User: The target is a TriTu family immunity protein from Bacillales.

Target sequence: MLTLLKEWLSQNEKKLEGLGIKLDDLTYSVEGSPDPSLSVDHVSDSSMGRITVWSSKKIDIEVIDFNTGDTKLYEQKEITDDFPNFDLLLENYVKNMQ

Starting antibody Fv: VH: EVKLQESGGGLVQPGGSLKLSCATSGFTISQYYMYWVRQTPEKRLEWVAYIPFDNNITYYPDTVKGRFTISRDNAKNTLYLQMSRLKSEDTAMYYCARGTFLFIFNYWGQGTTVTVSS VL: DIVLTQSPSSLSASLGDTITITCHASQNRYSRISWYQQKPGNIPKLLIYKRKYLFTGVPSRFSGSGSGTGFTLTISSLQPEDIATYYCQQDLHDPVTFGGGTKLEIK

Predicted starting complex, target first:
Amino acid sequence: MLTLLKEWLSQNEKKLEGLGIKLDDLTYSVEGSPDPSLSVDHVSDSSMGRITVWSSKKIDIEVIDFNTGDTKLYEQKEITDDFPNFDLLLENYVKNMQ
Amino acid sequence: EVKLQESGGGLVQPGGSLKLSCATSGFTISQYYMYWVRQTPEKRLEWVAYIPFDNNITYYPDTVKGRFTISRDNAKNTLYLQMSRLKSEDTAMYYCARGTFLFIFNYWGQGTTVTVSS
Amino acid sequence: DIVLTQSPSSLSASLGDTITITCHASQNRYSRISWYQQKPGNIPKLLIYKRKYLFTGVPSRFSGSGSGTGFTLTISSLQPEDIATYYCQQDLHDPVTFGGGTKLEIK
Repeated sequence: MLTLLKEWLSQNEKKLEGLGIKLDDLTYSVEGSPDPSLSVDHVSDSSMGRITVWSSKKIDIEVIDFNTGDTKLYEQKEITDDFPNFDLLLENYVKNMQ
Repeated sequence: EVKLQESGGGLVQPGGSLKLSCATSGFTISQYYMYWVRQTPEKRLEWVAYIPFDNNITYYPDTVKGRFTISRDNAKNTLYLQMSRLKSEDTAMYYCARGTFLFIFNYWGQGTTVTVSS
Repeated sequence: DIVLTQSPSSLSASLGDTITITCHASQNRYSRISWYQQKPGNIPKLLIYKRKYLFTGVPSRFSGSGSGTGFTLTISSLQPEDIATYYCQQDLHDPVTFGGGTKLEIK
């Protein structure tokens, strides 16, 4: 799950930058966590966003207004497929980051 | 204007119970992470509960797990902390706080004092 | 639990000074450190988030830096209103934990 998100980020980096969405940080859970996770932070002129995936196939998607801290998007989902379509999962994320 | 106001604090004996309330206004409580944070007489800050946007899952440190329950009423814009089996080390000023994944504690209430003493 | 150790626990400085407060984490925090100011008799207020970003309305004389296990808050051109206790806070692992605080006094 974590590797698949990382691959999606690599494949979509230029597309996101063209939309004004820049990678800010990558953060992993501590080594030896029973449910390893990867968090990805993006920043734009309007918003900051975070995508978190767990090895247990959970995903959190969050976007806030950069200046006010108001929530623009909050989604918490369970991924049923071993090879999810991140383009679909993150469609609303990319829209709200613009 | 964002406002948070705690109530329900007081003096209680060890083993006792209290229910704290946090009245909020100026925002939709279901769109934020809501927290309870306490400040001990020694001025240490300790997180004691949070509830994310989703009401299905609540989180606690081991020091209060099983004794404290956070909840919220979205229709009333009110956050609650049910405390039971109180100990002297639970004596503190209790704050409710609003946050996001980025601004963990960016708005705080004025606090309500809980004193656990025999 | 993640232990945050602030240094110094207190300090006294003159108006116009530049001071630095450190926060050492027991494990890697990446960028997940925030700083709070609590003036005497007041509630805590957010100053800095994600180690380096200033919260809205915070004067530019405040800055934050660091990564991994070592983080700093720097206050330049100290003003009288900067008398406060300063706390670092991590949010990467539950429970969310705070440093022990640094009390700043101005001579």

What is the site like?

Model: Its strands carry a hydrophobic patch around M48 and I64, alongside R50 and acidic D24, D25, D41 and E62. Loops contribute S29, V30 and F66 through T71. Unprefixed residues are the target's, while H: and L: mark the antibody's heavy and light chains, each numbered sequentially. All structures and effects here are predicted, and none is measured.

User: L:Y53 in CDR-L2 hydrogen-bonds to D24 and rests against F66. Is the L:Y53V variant better, worse or a tie?

Model: Far worse, by prediction. No reliable bound arrangement emerges, but valine probably lacks the reach for either contact.

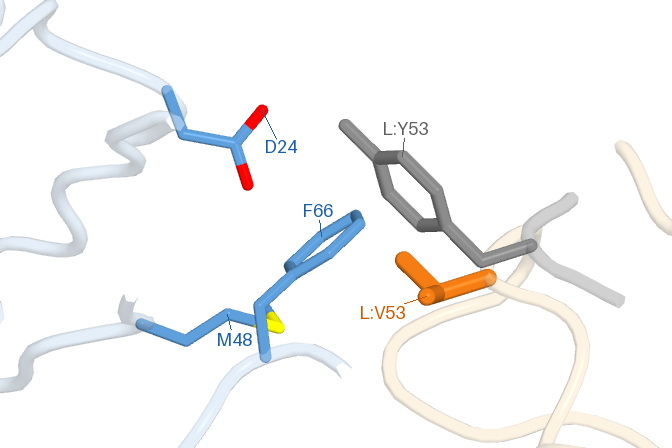
L:Y53V near D24, M48 and F66, with the old side chain gray, the new one orange and target residues blue. Each close-up shows one of several predicted models, with close polar atoms joined by dashes; the discussion ignores those that don't recur across predictions.

User: H:Y33 in CDR-H1 hydrogen-bonds to E62. How does affinity change with H:Y33K?

Model: Predicted affinity holds steady. Lysine finds no lasting partner, suggesting that the bond contributes little. The starting design remains the current lead.

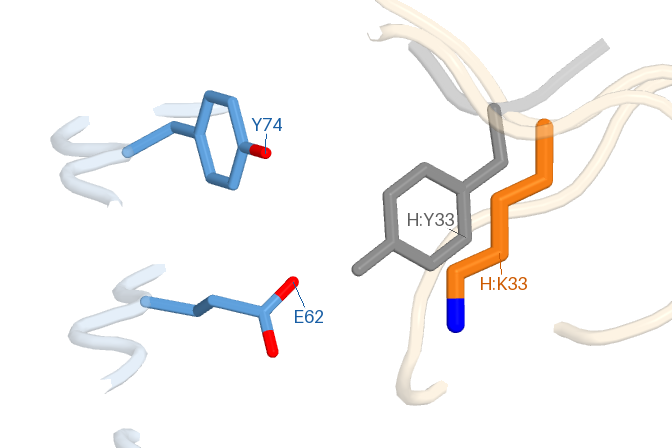
H:Y33K with E62 and Y74.

User: H:D54 in CDR-H2 has no stable contact, and L:L92 in CDR-L3 touches T27. Would H:D54T+L:L92F mature affinity?

Model: No, it sharply erodes predicted affinity. The complex is too uncertain to explain why, and neither mutation can be blamed alone.

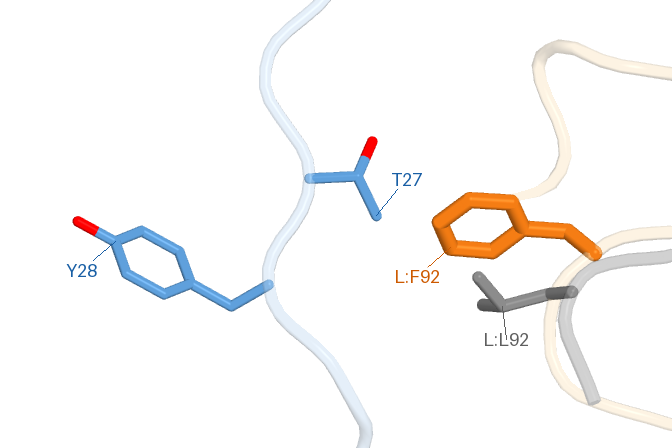
L:L92F with T27 and Y28.

User: H:F101 in CDR-H3 lies against M48, G49, R50, E62 and I64. L:R32 in CDR-L1 hydrogen-bonds to S39 and touches the similarly charged R50. Up, down or flat for H:F101V+L:R32D?

Model: Predicted binding goes far down, with no dependable placement of the antibody. Losing the ring's broad packing, the arginine's contacts or both could be responsible.

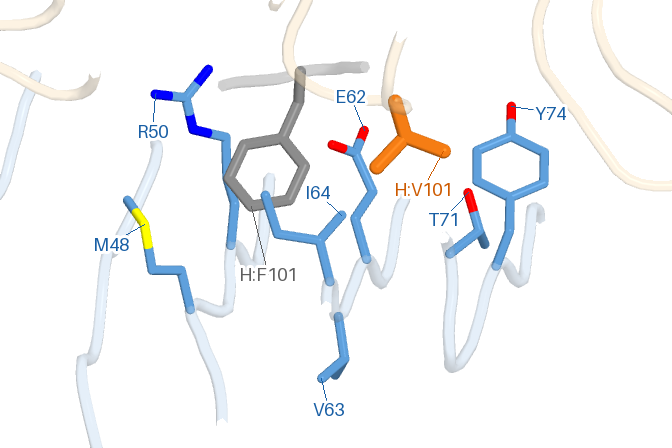
H:F101V with M48, R50, E62 and I64.

User: Back to L:Y53 and its contacts with D24 and F66: does the binder attach better after L:Y53F?

Model: No, it is predicted to attach less well. Phenylalanine touches M48 and F66 but cannot hydrogen-bond to D24. The loss is smaller than with valine, so ring and hydroxyl both seem to matter.

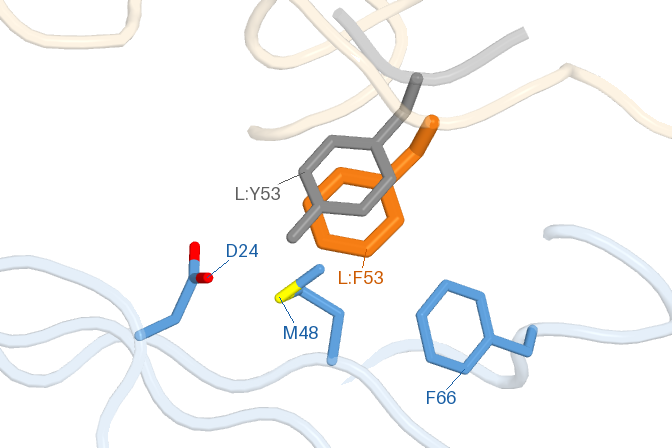
L:Y53F with D24, M48 and F66.

User: H:F53 in CDR-H2 leans on Y74. Would binding be better or worse after H:F53W?

Model: Neither, it is expected to be similar. The larger ring meets the same Y74 and apparently adds little, so it is not kept.

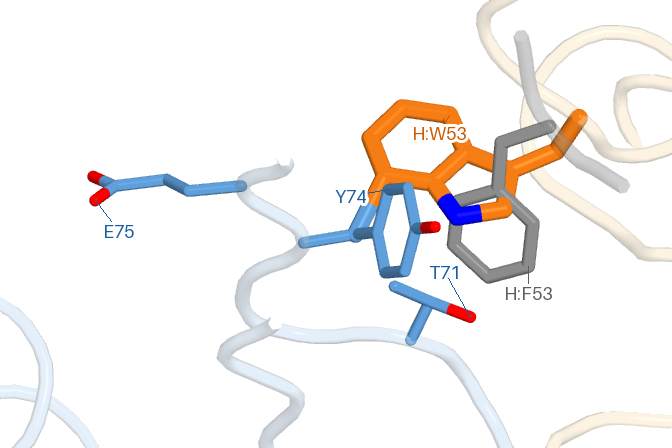
H:F53W with T71, Y74 and E75.

User: L:R29 in CDR-L1 only grazes V30. Tag the L:R29W variant as better, worse or a tie.

Model: Better in the prediction, and it becomes the current lead. Tryptophan makes no persistent target contact, though L:L92 now reaches V30. The benefit may be indirect, through loop positioning, but the contacts leave that open.

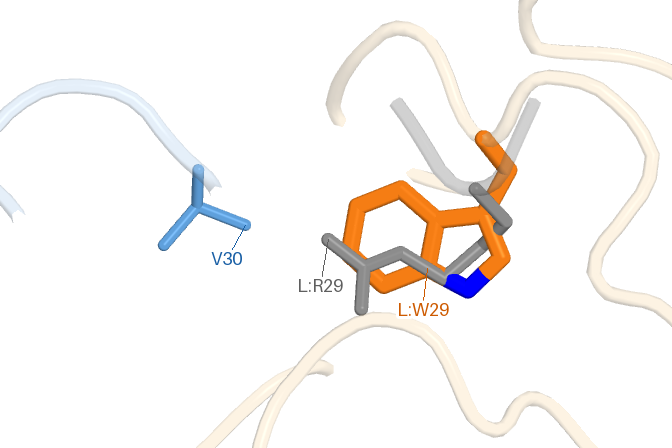
L:R29W with V30.

User: With L:L92 now against V30, describe the change in affinity from L:L92Y.

Model: Predicted affinity rises, and the mutation joins L:R29W in the current lead. Tyrosine contacts T27 and V30 and hydrogen-bonds to the backbone of Y28 and S29. A ring with a polar tip probably suits this stretch, where main-chain groups are available as partners.

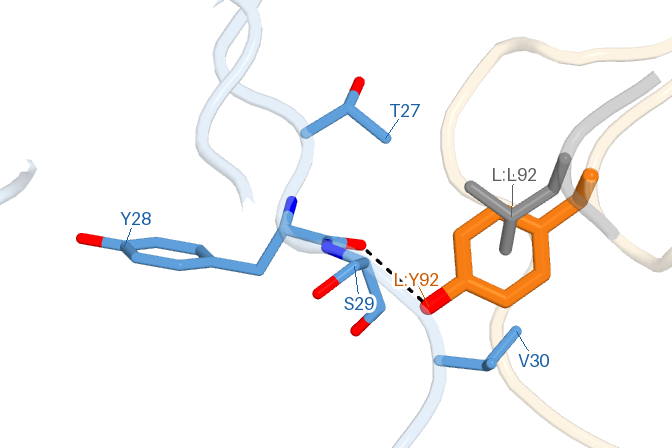
L:L92Y with T27, Y28, S29 and V30.

User: In this lead, H:Y33 sits against Y74. Would H:Y33W count as affinity-maturing?

Model: No, computed affinity drops steeply, and no trustworthy complex emerges. The bulkier ring may be hard to fit in these surroundings.

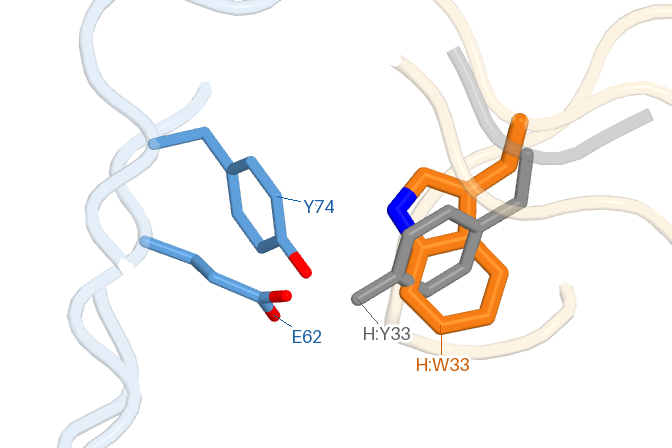
H:Y33W with E62 and Y74.

User: L:R32 here touches T27, hydrogen-bonds to S39 and lies near R50. Does L:R32L send binding up, down or leave it flat?

Model: Far down, as modelled, with the bound position unresolved. Arginine's reach and hydrogen bond plausibly outweigh any repulsion from R50.

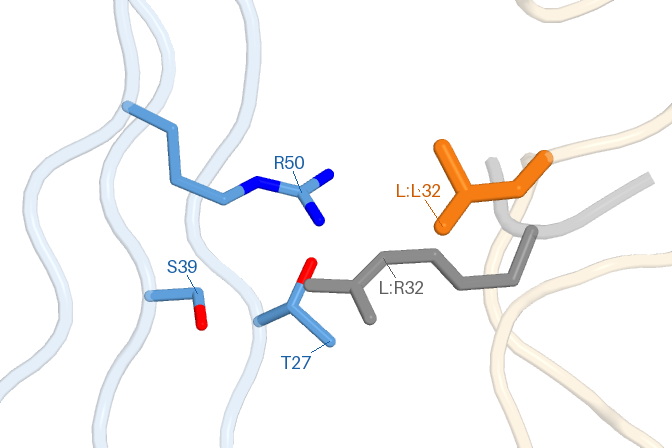
L:R32L with T27, S39 and R50.

User: H:Y33W+L:R32L replaces both the tyrosine against Y74 and the arginine at T27 and S39. Does that variant attach better than the current lead?

Model: No, it is predicted to attach far less well, again without a credible arrangement. Each mutation is damaging alone, and neither rescues the other.

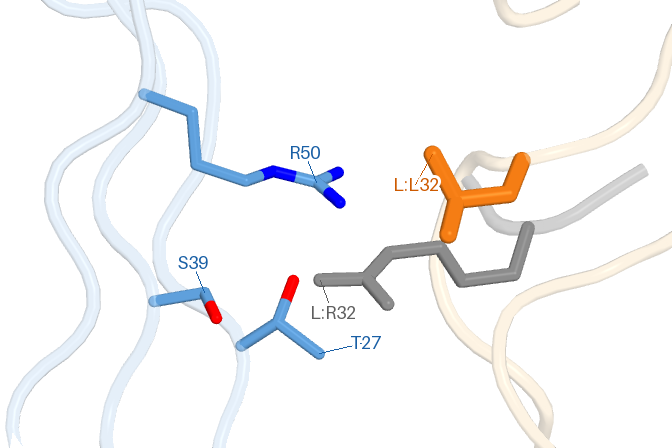
L:R32L from the paired variant, with T27, S39 and R50.

User: H:F53 contacts Y74, and H:T100 in CDR-H3 contacts I64. Better or worse after H:F53P+H:T100V?

Model: Far better in predicted binding, and both enter the current lead. Proline still meets Y74, and valine I64. Backbone-mediated hydrogen bonds appear between H:F101 and E62, H:N106 and G69, and H:Y107 and T68, while one between H:Q31 and T71 disappears. Valine may suit nonpolar I64 better, and compact proline may let the heavy chain settle differently, but their contributions cannot be separated.

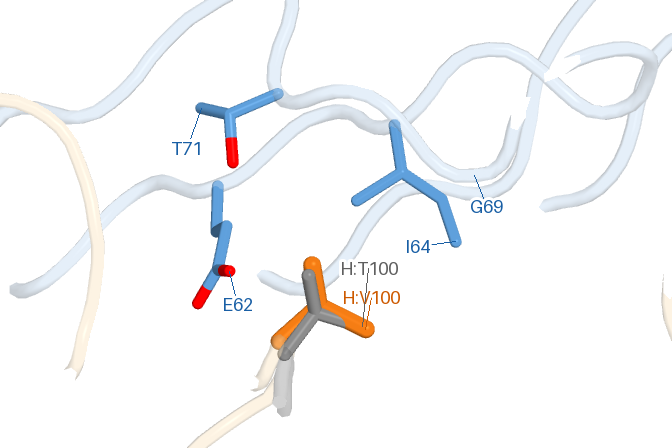
H:T100V with E62, I64, G69 and T71.

User: H:Y33 still rests on Y74. On this new background, is H:Y33W better, worse or a tie?

Model: A predicted tie, so tyrosine stays. Tryptophan keeps the Y74 contact and hydrogen-bonds to E62. Elsewhere, L:Y30 gains packing with L26, and L:T56 loses packing with N67. The earlier penalty is gone, perhaps because the two heavy-chain mutations leave more room.

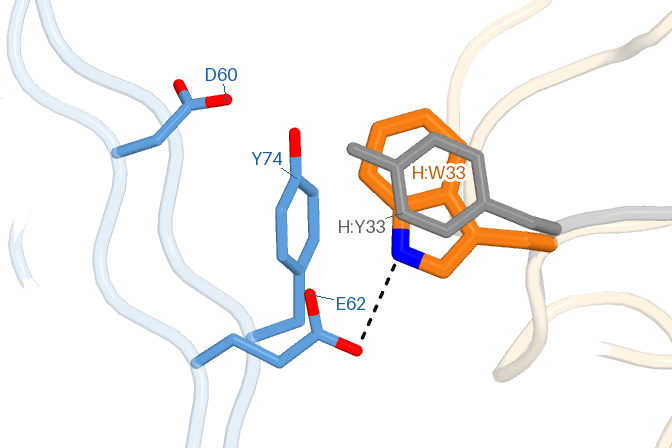
H:Y33W with D60, E62 and Y74.

User: H:N106 in CDR-H3 hydrogen-bonds to the G69 backbone. What happens to affinity with H:N106W?

Model: Predicted affinity stays about level, and the current lead is unchanged. Tryptophan bonds to the T68 backbone instead and covers I64, T68 and G69. H:V100 also reaches G69 and L:Y49 reaches M48, but packing is lost between L:Y53 and V43 and between L:T56 and N67. The gains and losses may cancel.

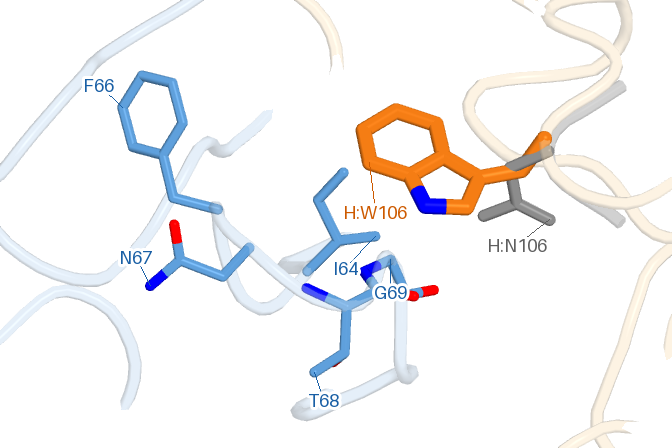
H:N106W with I64, T68 and G69.

User: H:N106 thus keeps its bond to G69, while L:R32 contacts T27, S39 and R50. Would H:N106W+L:R32L mature affinity?

Model: No, predicted affinity falls greatly. Tryptophan repeats its contacts, while leucine sits against D25 and T27 without the S39 bond. Gains elsewhere, including a salt bridge from L:R51 to D25, come with losses such as L:Y30 against T27. Since H:N106W alone is neutral, L:R32L is the likely cause.

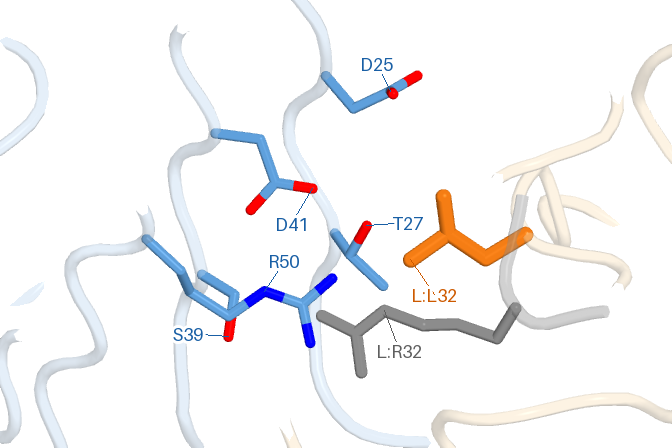
L:R32L with D25, T27, S39, D41 and R50.

User: Which design is best overall?

Model: The one carrying H:F53P+H:T100V+L:R29W+L:L92Y, which is predicted to bind far better than the start and has a confidently modelled interface.

Final sequences: VH: EVKLQESGGGLVQPGGSLKLSCATSGFTISQYYMYWVRQTPEKRLEWVAYIPPDNNITYYPDTVKGRFTISRDNAKNTLYLQMSRLKSEDTAMYYCARGVFLFIFNYWGQGTTVTVSS VL: DIVLTQSPSSLSASLGDTITITCHASQNWYSRISWYQQKPGNIPKLLIYKRKYLFTGVPSRFSGSGSGTGFTLTISSLQPEDIATYYCQQDYHDPVTFGGGTKLEIK

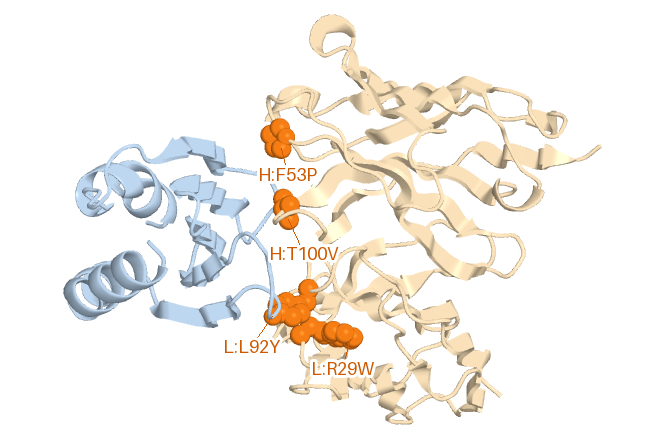
The final complex, with the target pale blue, the binder pale orange and the mutated side chains as orange spheres.

User: What does this target want from a binder?

Model: The predictions favor a hydrophobic center surrounded by polar contacts. H:F101 spreads over M48 and I64, and H:V100 against I64 is favored jointly with H:P53 against Y74. Tyrosines suit L:53 and L:92, where they both pack and hydrogen-bond, and L:W29 helps without a clear contact. L:K50 pairs with D24, D25 and D41, and H:R98 with D70, though no variant tests these salt bridges.

The predictions argue against removing the hydroxyl or ring of L:Y53, and against trading the long, polar L:R32 for leucine, despite nearby R50. Extra bulk from tryptophan brings no expected gain at H:53 or H:106, and at H:33 it is neutral or very costly, depending on the other mutations present.